# Reading a nanobody interface with FliW, residue by residue

The target is FliW, a flagellar assembly factor from Nautiliaceae. The site of interest is made mostly of strands and adjoining loops, and it mixes hydrophobic side chains with polar and charged ones.

Target sequence: MKFLVKKPIPGFENISEVELQKIDDTFAILKDTDGNVLFTLVNPFILRNDYDFEVPADIKVLLDLNENSDIEVYSNVVMKEPITEAIVNFKAPFIFNKSNNTMAQVILENEGYLKIGDFVKE

Starting nanobody (VHH, 117 residues): QLQLVESGGGLVQAGGSLRLSCTASGSTSIMGWFRQGPGKEREFVAVILLVGGRTYYVDSVKGRFTISRDNAKNTLYLQMNSLKSEDTAVYYCAAQALDSETHKPYWGKGTRVTVSS

The two are predicted to dock like this:
Amino acid sequence: MKFLVKKPIPGFENISEVELQKIDDTFAILKDTDGNVLFTLVNPFILRNDYDFEVPADIKVLLDLNENSDIEVYSNVVMKEPITEAIVNFKAPFIFNKSNNTMAQVILENEGYLKIGDFVKE
Amino acid sequence: QLQLVESGGGLVQAGGSLRLSCTASGSTSIMGWFRQGPGKEREFVAVILLVGGRTYYVDSVKGRFTISRDNAKNTLYLQMNSLKSEDTAVYYCAAQALDSETHKPYWGKGTRVTVSS
Repeated sequence: MKFLVKKPIPGFENISEVELQKIDDTFAILKDTDGNVLFTLVNPFILRNDYDFEVPADIKVLLDLNENSDIEVYSNVVMKEPITEAIVNFKAPFIFNKSNNTMAQVILENEGYLKIGDFVKE
Repeated sequence: QLQLVESGGGLVQAGGSLRLSCTASGSTSIMGWFRQGPGKEREFVAVILLVGGRTYYVDSVKGRFTISRDNAKNTLYLQMNSLKSEDTAVYYCAAQALDSETHKPYWGKGTRVTVSS
């Protein structure tokens, strides 16, 4: 599914269109059409039951968000072995409005980078 | 720098099979196959994650293509069965290095697959 980038992605400011490829309920891939960008994404709400944030007002405007919008949220993950050592960027999730095919990355002031193993109940 | 070396492309008749290989010079978090047909944009074909062998296929190849990896050899495979003329393309291996904080994939040089009718 293709999305228009409404706010420049840091380090990849020349990319205006991305494709989100859902792999399963946990992982997805974000890529551009030219193959210059590949993000491994994870559903942060599956990893952290207490993960919640209010979408910033500027992002709500950029994505034209309303109560009827079909929204997906993903966090970037740096994969490691074992997977419990993988680092998730909870500070800067990607927000996808599937209702109008727009997306943006948002910065959350009170969040950070955490290991997957910090949230696995084992 | 992660290097990717592809092999297994060639000419095959419709209904035939080919197996592509791609060997990476180091450990990867994700590996996948992309293809570019004549006059077309590069398109996604299949991906396999390090975690649990999770796979995903573009709809046009589901049931015909199988992606797999051998982590001990850092090698990616694409088994292509029941090939069709629309599968004609240059097939590219792509990978993201393990522990990479860059989001820039590494690409192979590509291997040509030609399916004749």

Numbering runs sequentially along each chain, with no antibody scheme applied. All structures and binding effects here are computed predictions rather than measurements. Each candidate makes its replacements in the current lead, meaning the best binder so far, which is initially the starting nanobody.

## 1. His103 to Gly

Computationally, the binder carrying His103 to Gly binds comparably to the current lead. The replacement removes an imidazole ring from CDR3, the third binding loop, and frees up the backbone. Neither version can be placed reliably on FliW, so the tie says little about what histidine could do in a settled interface. The lead is unchanged.

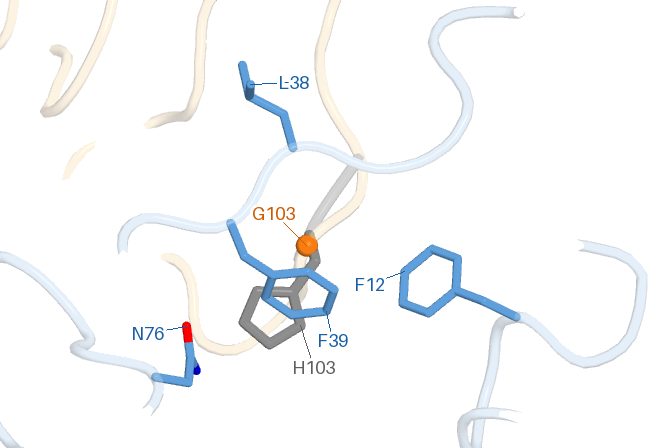
His103 to Gly, with the old side chain in gray, the new residue in orange and target Phe12, Leu38, Phe39 and Asn76 in blue. Only one of the repeated predictions is pictured each time, with dashes for its possible hydrogen bonds; the text follows the consensus of the predictions, so the two can differ.

## 2. Ser100 to Arg

Against the current lead, Ser100 to Arg likely loses on binding. A small hydroxyl side chain in CDR3 becomes long and positively charged. Either size or charge could be responsible, but there are no trustworthy contacts before or after to decide between them. Ser100 stays.

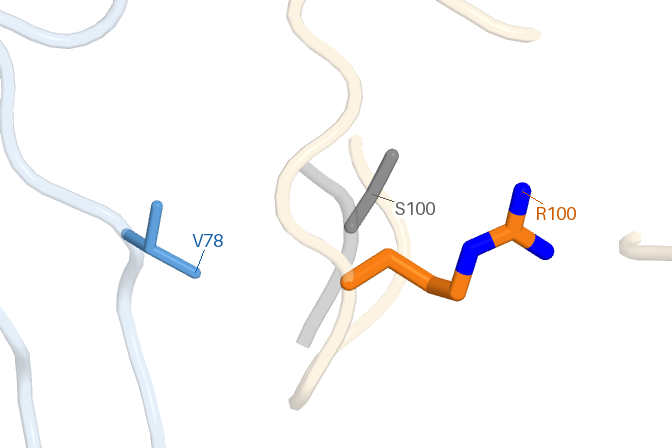
Ser100 to Arg, shown with target Val78.

## 3. Leu98 to Lys

According to the structural model, Leu98 to Lys decreases binding relative to the lead. This trades a branched hydrophobic group in CDR3 for a flexible amine, which is generally costly to bury. Both complexes are too uncertain to show whether that cost applies here, and leucine is retained.

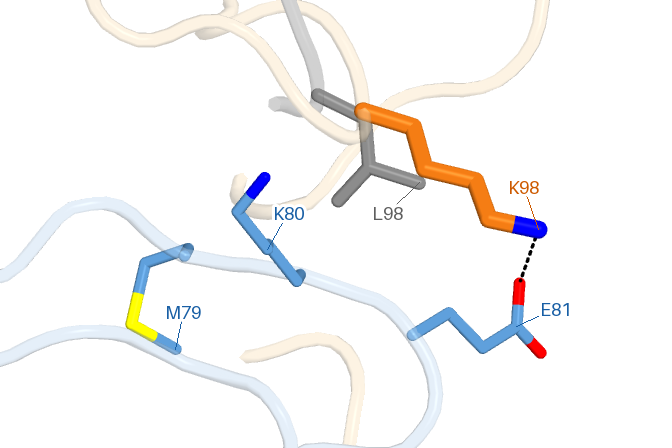
Leu98 to Lys, with target Met79, Lys80 and Glu81.

## 4. Ser100 to Trp

For Ser100 to Trp, the predicted call is weaker binding than the lead, so serine stays. Tryptophan and arginine differ chemically but are both large, which suggests that this position tolerates bulk poorly. That remains an inference, since the binder still has no dependable placement.

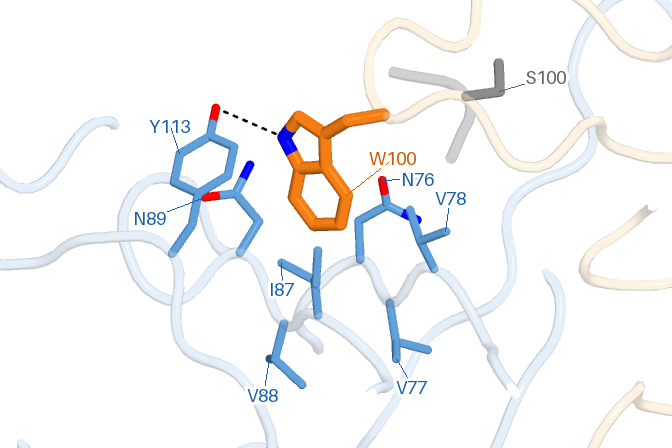
Ser100 to Trp, with the old binder overlaid on the new pose and target residues including Asn76, Val78, Ile87 and Tyr113.

## 5. Ile30 to Asp and Gln96 to Lys

The binder carrying Ile30 to Asp and Gln96 to Lys is computed to bind less well than the lead. CDR1 exchanges a hydrophobic residue for an acid, while CDR3 exchanges a neutral amide for a positive charge. No reliable contacts explain the loss, and it cannot be assigned to either replacement. Both are dropped.

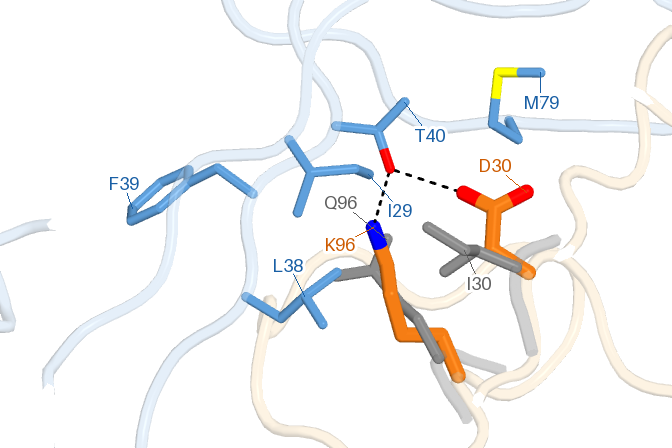
Ile30 to Asp and Gln96 to Lys, with target Ile29, Leu38, Phe39, Thr40 and Met79.

## 6. Arg54 to Ser and Leu98 to Phe

Against the current lead, Arg54 to Ser with Leu98 to Phe likely loses on predicted binding. CDR2 gives up a long cationic side chain and CDR3 gains an aromatic ring. With the binding geometry unresolved in both designs, either could account for the result, and neither is kept.

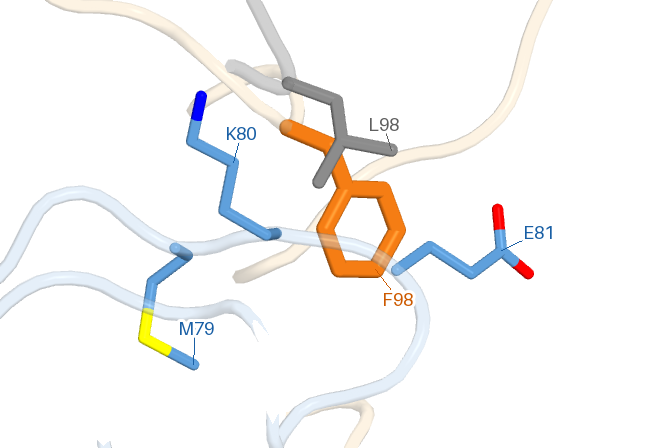
Leu98 to Phe, with target Met79, Lys80 and Glu81.

## 7. Tyr56 to Phe and Lys104 to His

According to the model, Tyr56 to Phe with Lys104 to His decreases binding compared with the lead. The first removes a hydroxyl just past CDR2, and the second puts a mostly neutral ring in place of a CDR3 charge. The structures are too uncertain to supply a reason, and the pair is set aside.

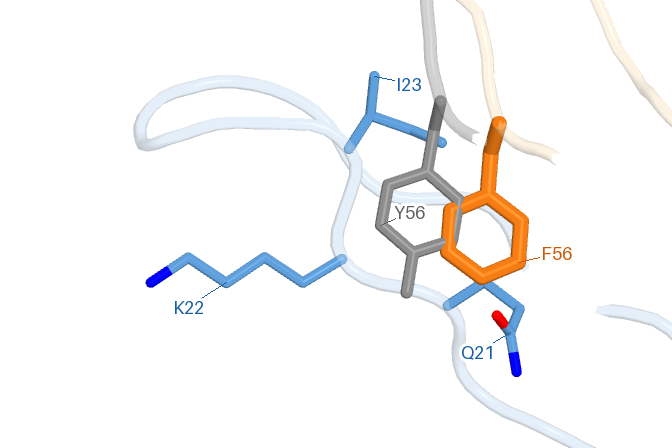
Tyr56 to Phe, with target Gln21, Lys22 and Ile23.

## 8. Arg54 to Leu and His103 to Gly

For Arg54 to Leu with His103 to Gly, the predicted call is essentially unchanged binding. The glycine already ties on its own, so swapping charge for hydrophobicity in CDR2 appears to add little. Again, neither binder docks convincingly, and the starting nanobody remains the lead.

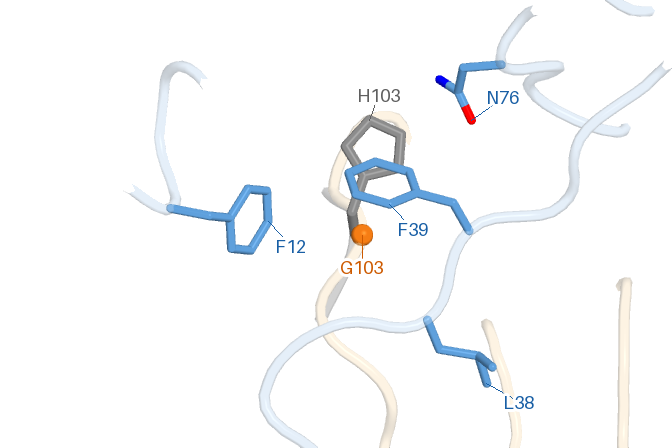
His103 to Gly, with target Phe12, Leu38, Phe39 and Asn76.

## 9. Ile30 to Leu and Asp99 to Gly

Computationally, the binder carrying Ile30 to Leu and Asp99 to Gly binds better than the lead. Where the parent has no reliable placement, this candidate has a defined interface. Binder Leu30 rests against the target strand residues Ile29 and Leu38, and the backbone of binder Gly99 hydrogen bonds to the backbone of target Met79.

Leucine's different branching may suit that hydrophobic patch, while glycine may let CDR3 bend toward the target loop. The replacements arrive together, so neither gets sole credit. Both carry forward in the new lead.

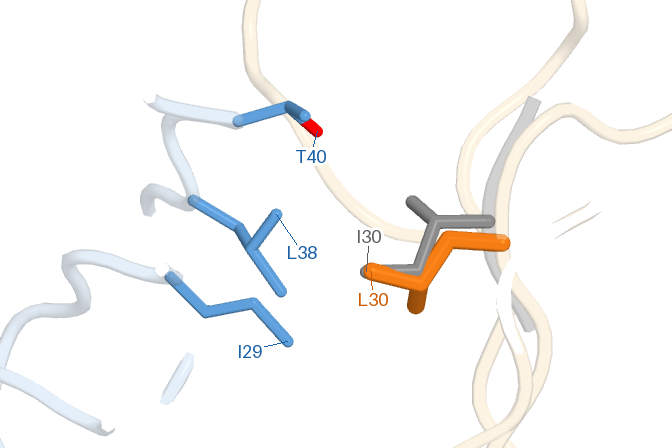
Ile30 to Leu, with target Ile29, Leu38 and Thr40.

## 10. Thr55 to Met

Against the current lead, Thr55 to Met is predicted to tie. This CDR2 residue only grazes target Ile23, whether it is threonine or methionine. A longer hydrophobic side chain needs a surface to cover, and this one apparently finds little. Thr55 stays.

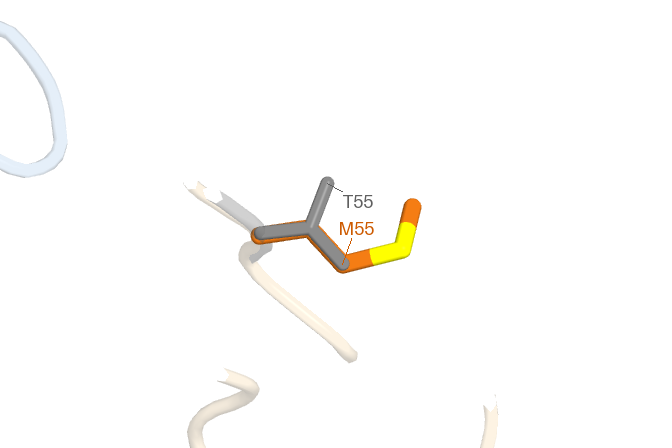
Thr55 to Met, with no target residue near enough to be drawn.

## 11. Leu30 to Thr

According to the structural model, Leu30 to Thr increases binding over the lead. Leucine contacts target Ile29 and Leu38. Threonine gives up Ile29, keeps Leu38 and adds a hydrogen bond to target Thr40. Having both a methyl and a hydroxyl plausibly suits a spot where hydrophobic and polar surface meet.

Other contacts shift too and may contribute. Binder Phe44 and Gln96 gain packing against target Lys31 and Leu38 respectively, while binder Arg54 and Pro105 lose theirs against target Asp24 and Asn36. Thr30 joins the lead.

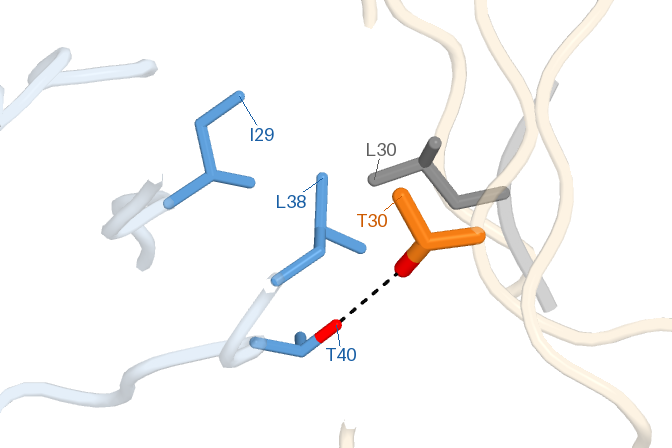
Leu30 to Thr, with target Ile29, Leu38 and Thr40.

## 12. Lys104 to Glu

For Lys104 to Glu, the predicted call is stronger binding than the lead. Both residues lie against target Phe12, so reversing this CDR3 charge brings no new direct partner.

Elsewhere, binder framework residue Phe34 settles against target Asp34 and Gly35, though binder Glu41 also approaches that aspartate, a potentially repulsive pairing. Binder Val47 and Glu101 lose their packing on target Ile29 and Val78, and binder His103 loses a hydrogen bond to target Asn76. These mixed changes do not clearly explain the gain. Glu104 carries forward.

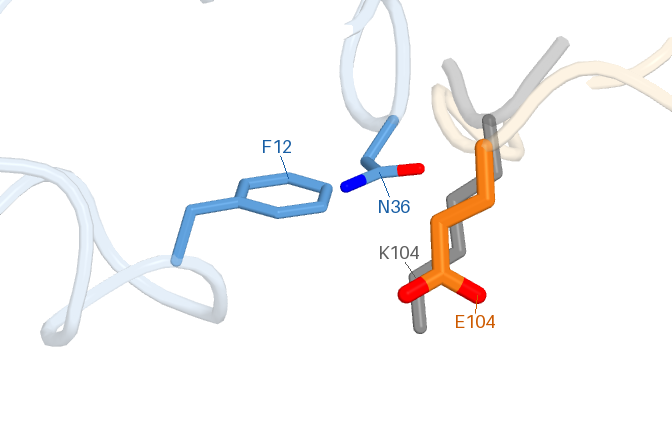
Lys104 to Glu, with target Phe12 and Asn36.

## 13. Leu50 to Arg

The binder carrying Leu50 to Arg is computed to bind far better than the lead. Leucine at this CDR2 position touches Glu81 in a target loop but offers nothing to its carboxylate. Arginine forms a salt bridge with the same residue.

Matching that charge is the likely source of the large gain, which comes even though binder Leu49 loses contact with target Ile23. Arg50 becomes part of the lead.

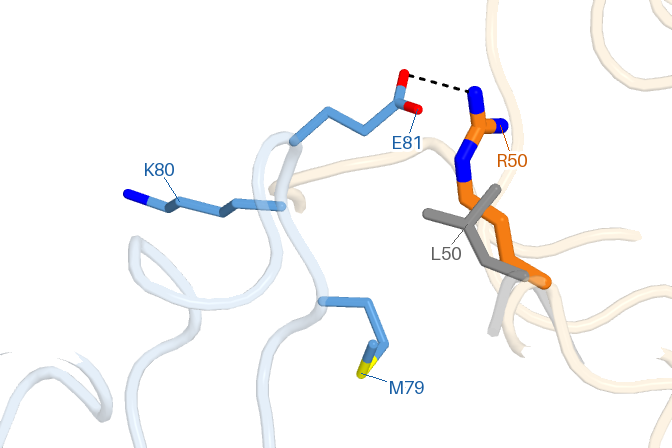
Leu50 to Arg, with target Met79, Lys80 and Glu81.

## 14. Leu49 to Lys

Against the current lead, Leu49 to Lys is predicted to lose by a wide margin. In the lead, this CDR2 leucine sits against target Phe27 and Ile29, and with lysine the binder can no longer be placed reliably.

Those hydrophobic strand residues probably cannot compensate for burying a charge. Adjacent binder positions can have very different needs: position 50 faces an acid, while position 49 faces hydrocarbon. Leu49 stays.

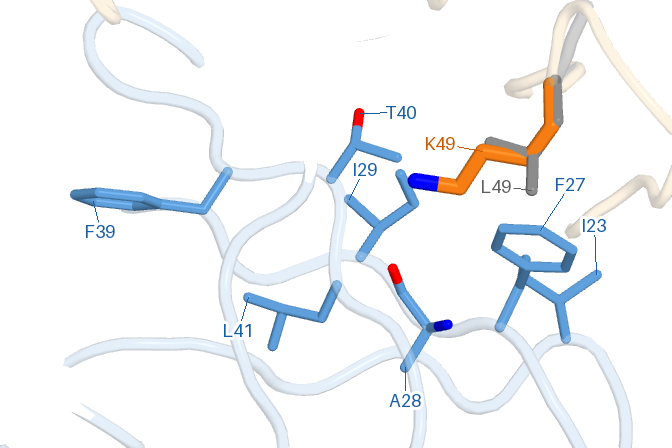
Leu49 to Lys, overlaid on the earlier design's pose, with target residues including Ile23, Phe27, Ile29 and Thr40.

## 15. His103 to Gly

According to the model, His103 to Gly sharply decreases binding relative to the current lead. Histidine nestles against target Phe12 and Phe39, and its backbone hydrogen bonds to that of target Leu38. With glycine, no dependable complex is predicted. Glycine could in principle make the same backbone bond, so lost ring packing or extra flexibility is the likelier cause.

The same replacement ties in candidates 1 and 8, presumably because the starting nanobody has no settled interface to disrupt. Tolerance in one background need not transfer to another. His103 is retained.

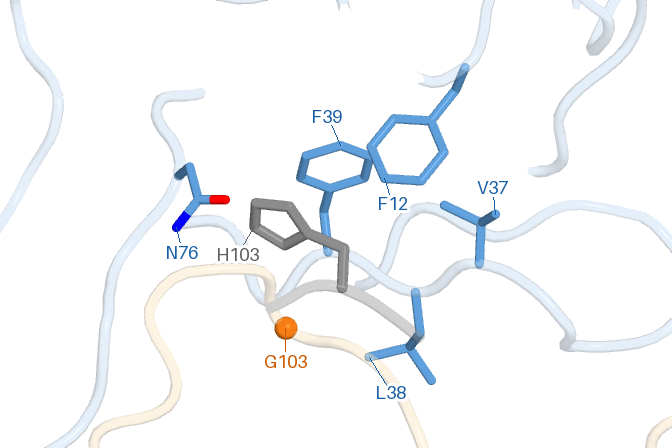
His103 to Gly, overlaid on the earlier design's pose, with target Phe12, Val37, Leu38, Phe39 and Asn76.

## 16. Leu49 to Asn

For Leu49 to Asn, the predicted call is much weaker binding than the lead. Leucine's packing against target Phe27 and Ile29 again gives way to an uncertain complex. Asparagine is neutral and close to leucine in size, so charge and length alone cannot explain both losses at this position. The shared problem is probably a polar group facing a hydrophobic patch. Leucine is kept.

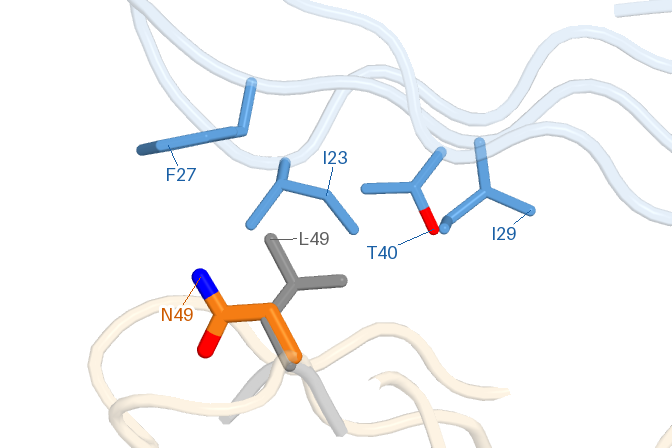
Leu49 to Asn, overlaid on the earlier design's pose, with target Ile23, Phe27, Ile29 and Thr40.

## The best design and what FliW wants

Candidate 13 is the best overall, with far better predicted binding than the start and a confidently modelled interface. Its net replacements are Ile30 to Thr, Leu50 to Arg, Asp99 to Gly and Lys104 to Glu.

Final sequence: QLQLVESGGGLVQAGGSLRLSCTASGSTSTMGWFRQGPGKEREFVAVILRVGGRTYYVDSVKGRFTISRDNAKNTLYLQMNSLKSEDTAVYYCAAQALGSETHEPYWGKGTRVTVSS

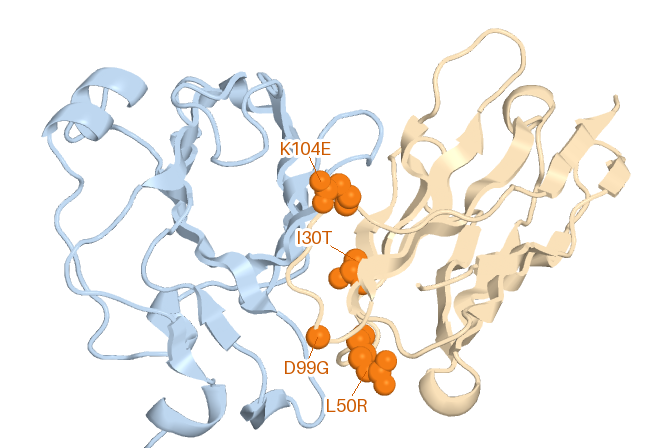
The whole final complex, with the target in pale blue, the binder in pale orange and the side chains that differ from the start as orange spheres.

The predictions favor a binder that covers FliW's hydrophobic patches and matches the polar groups beside them. In CDR2, that means a hydrophobic Leu49 against target Phe27 and Ile29, next to a positive Arg50 for target Glu81. In CDR1, a small, partly polar Thr30 serves both target Leu38 and Thr40.

In CDR3, they favor the His103 ring against target Phe12 and Phe39, and glutamate over lysine at 104, for reasons that remain unclear. Binder Gly99 bonds to the backbone of target Met79, although its individual benefit is never isolated.

Several other binder residues support the modelled interface. Arg54 forms a salt bridge with target Asp24, Tyr56 covers target Gln21 and Ile23, Gln96 hydrogen bonds to target Leu38 and Thr40, and Leu98 lies against target Met79 and Lys80. These positions are varied only in the poorly placed starting design, so their preferences are less certain.

The predictions argue most strongly against polar or charged residues at binder position 49 and against glycine at 103 once the interface is formed. More tentatively, they also disfavor bulky side chains at 100 and lysine at 98.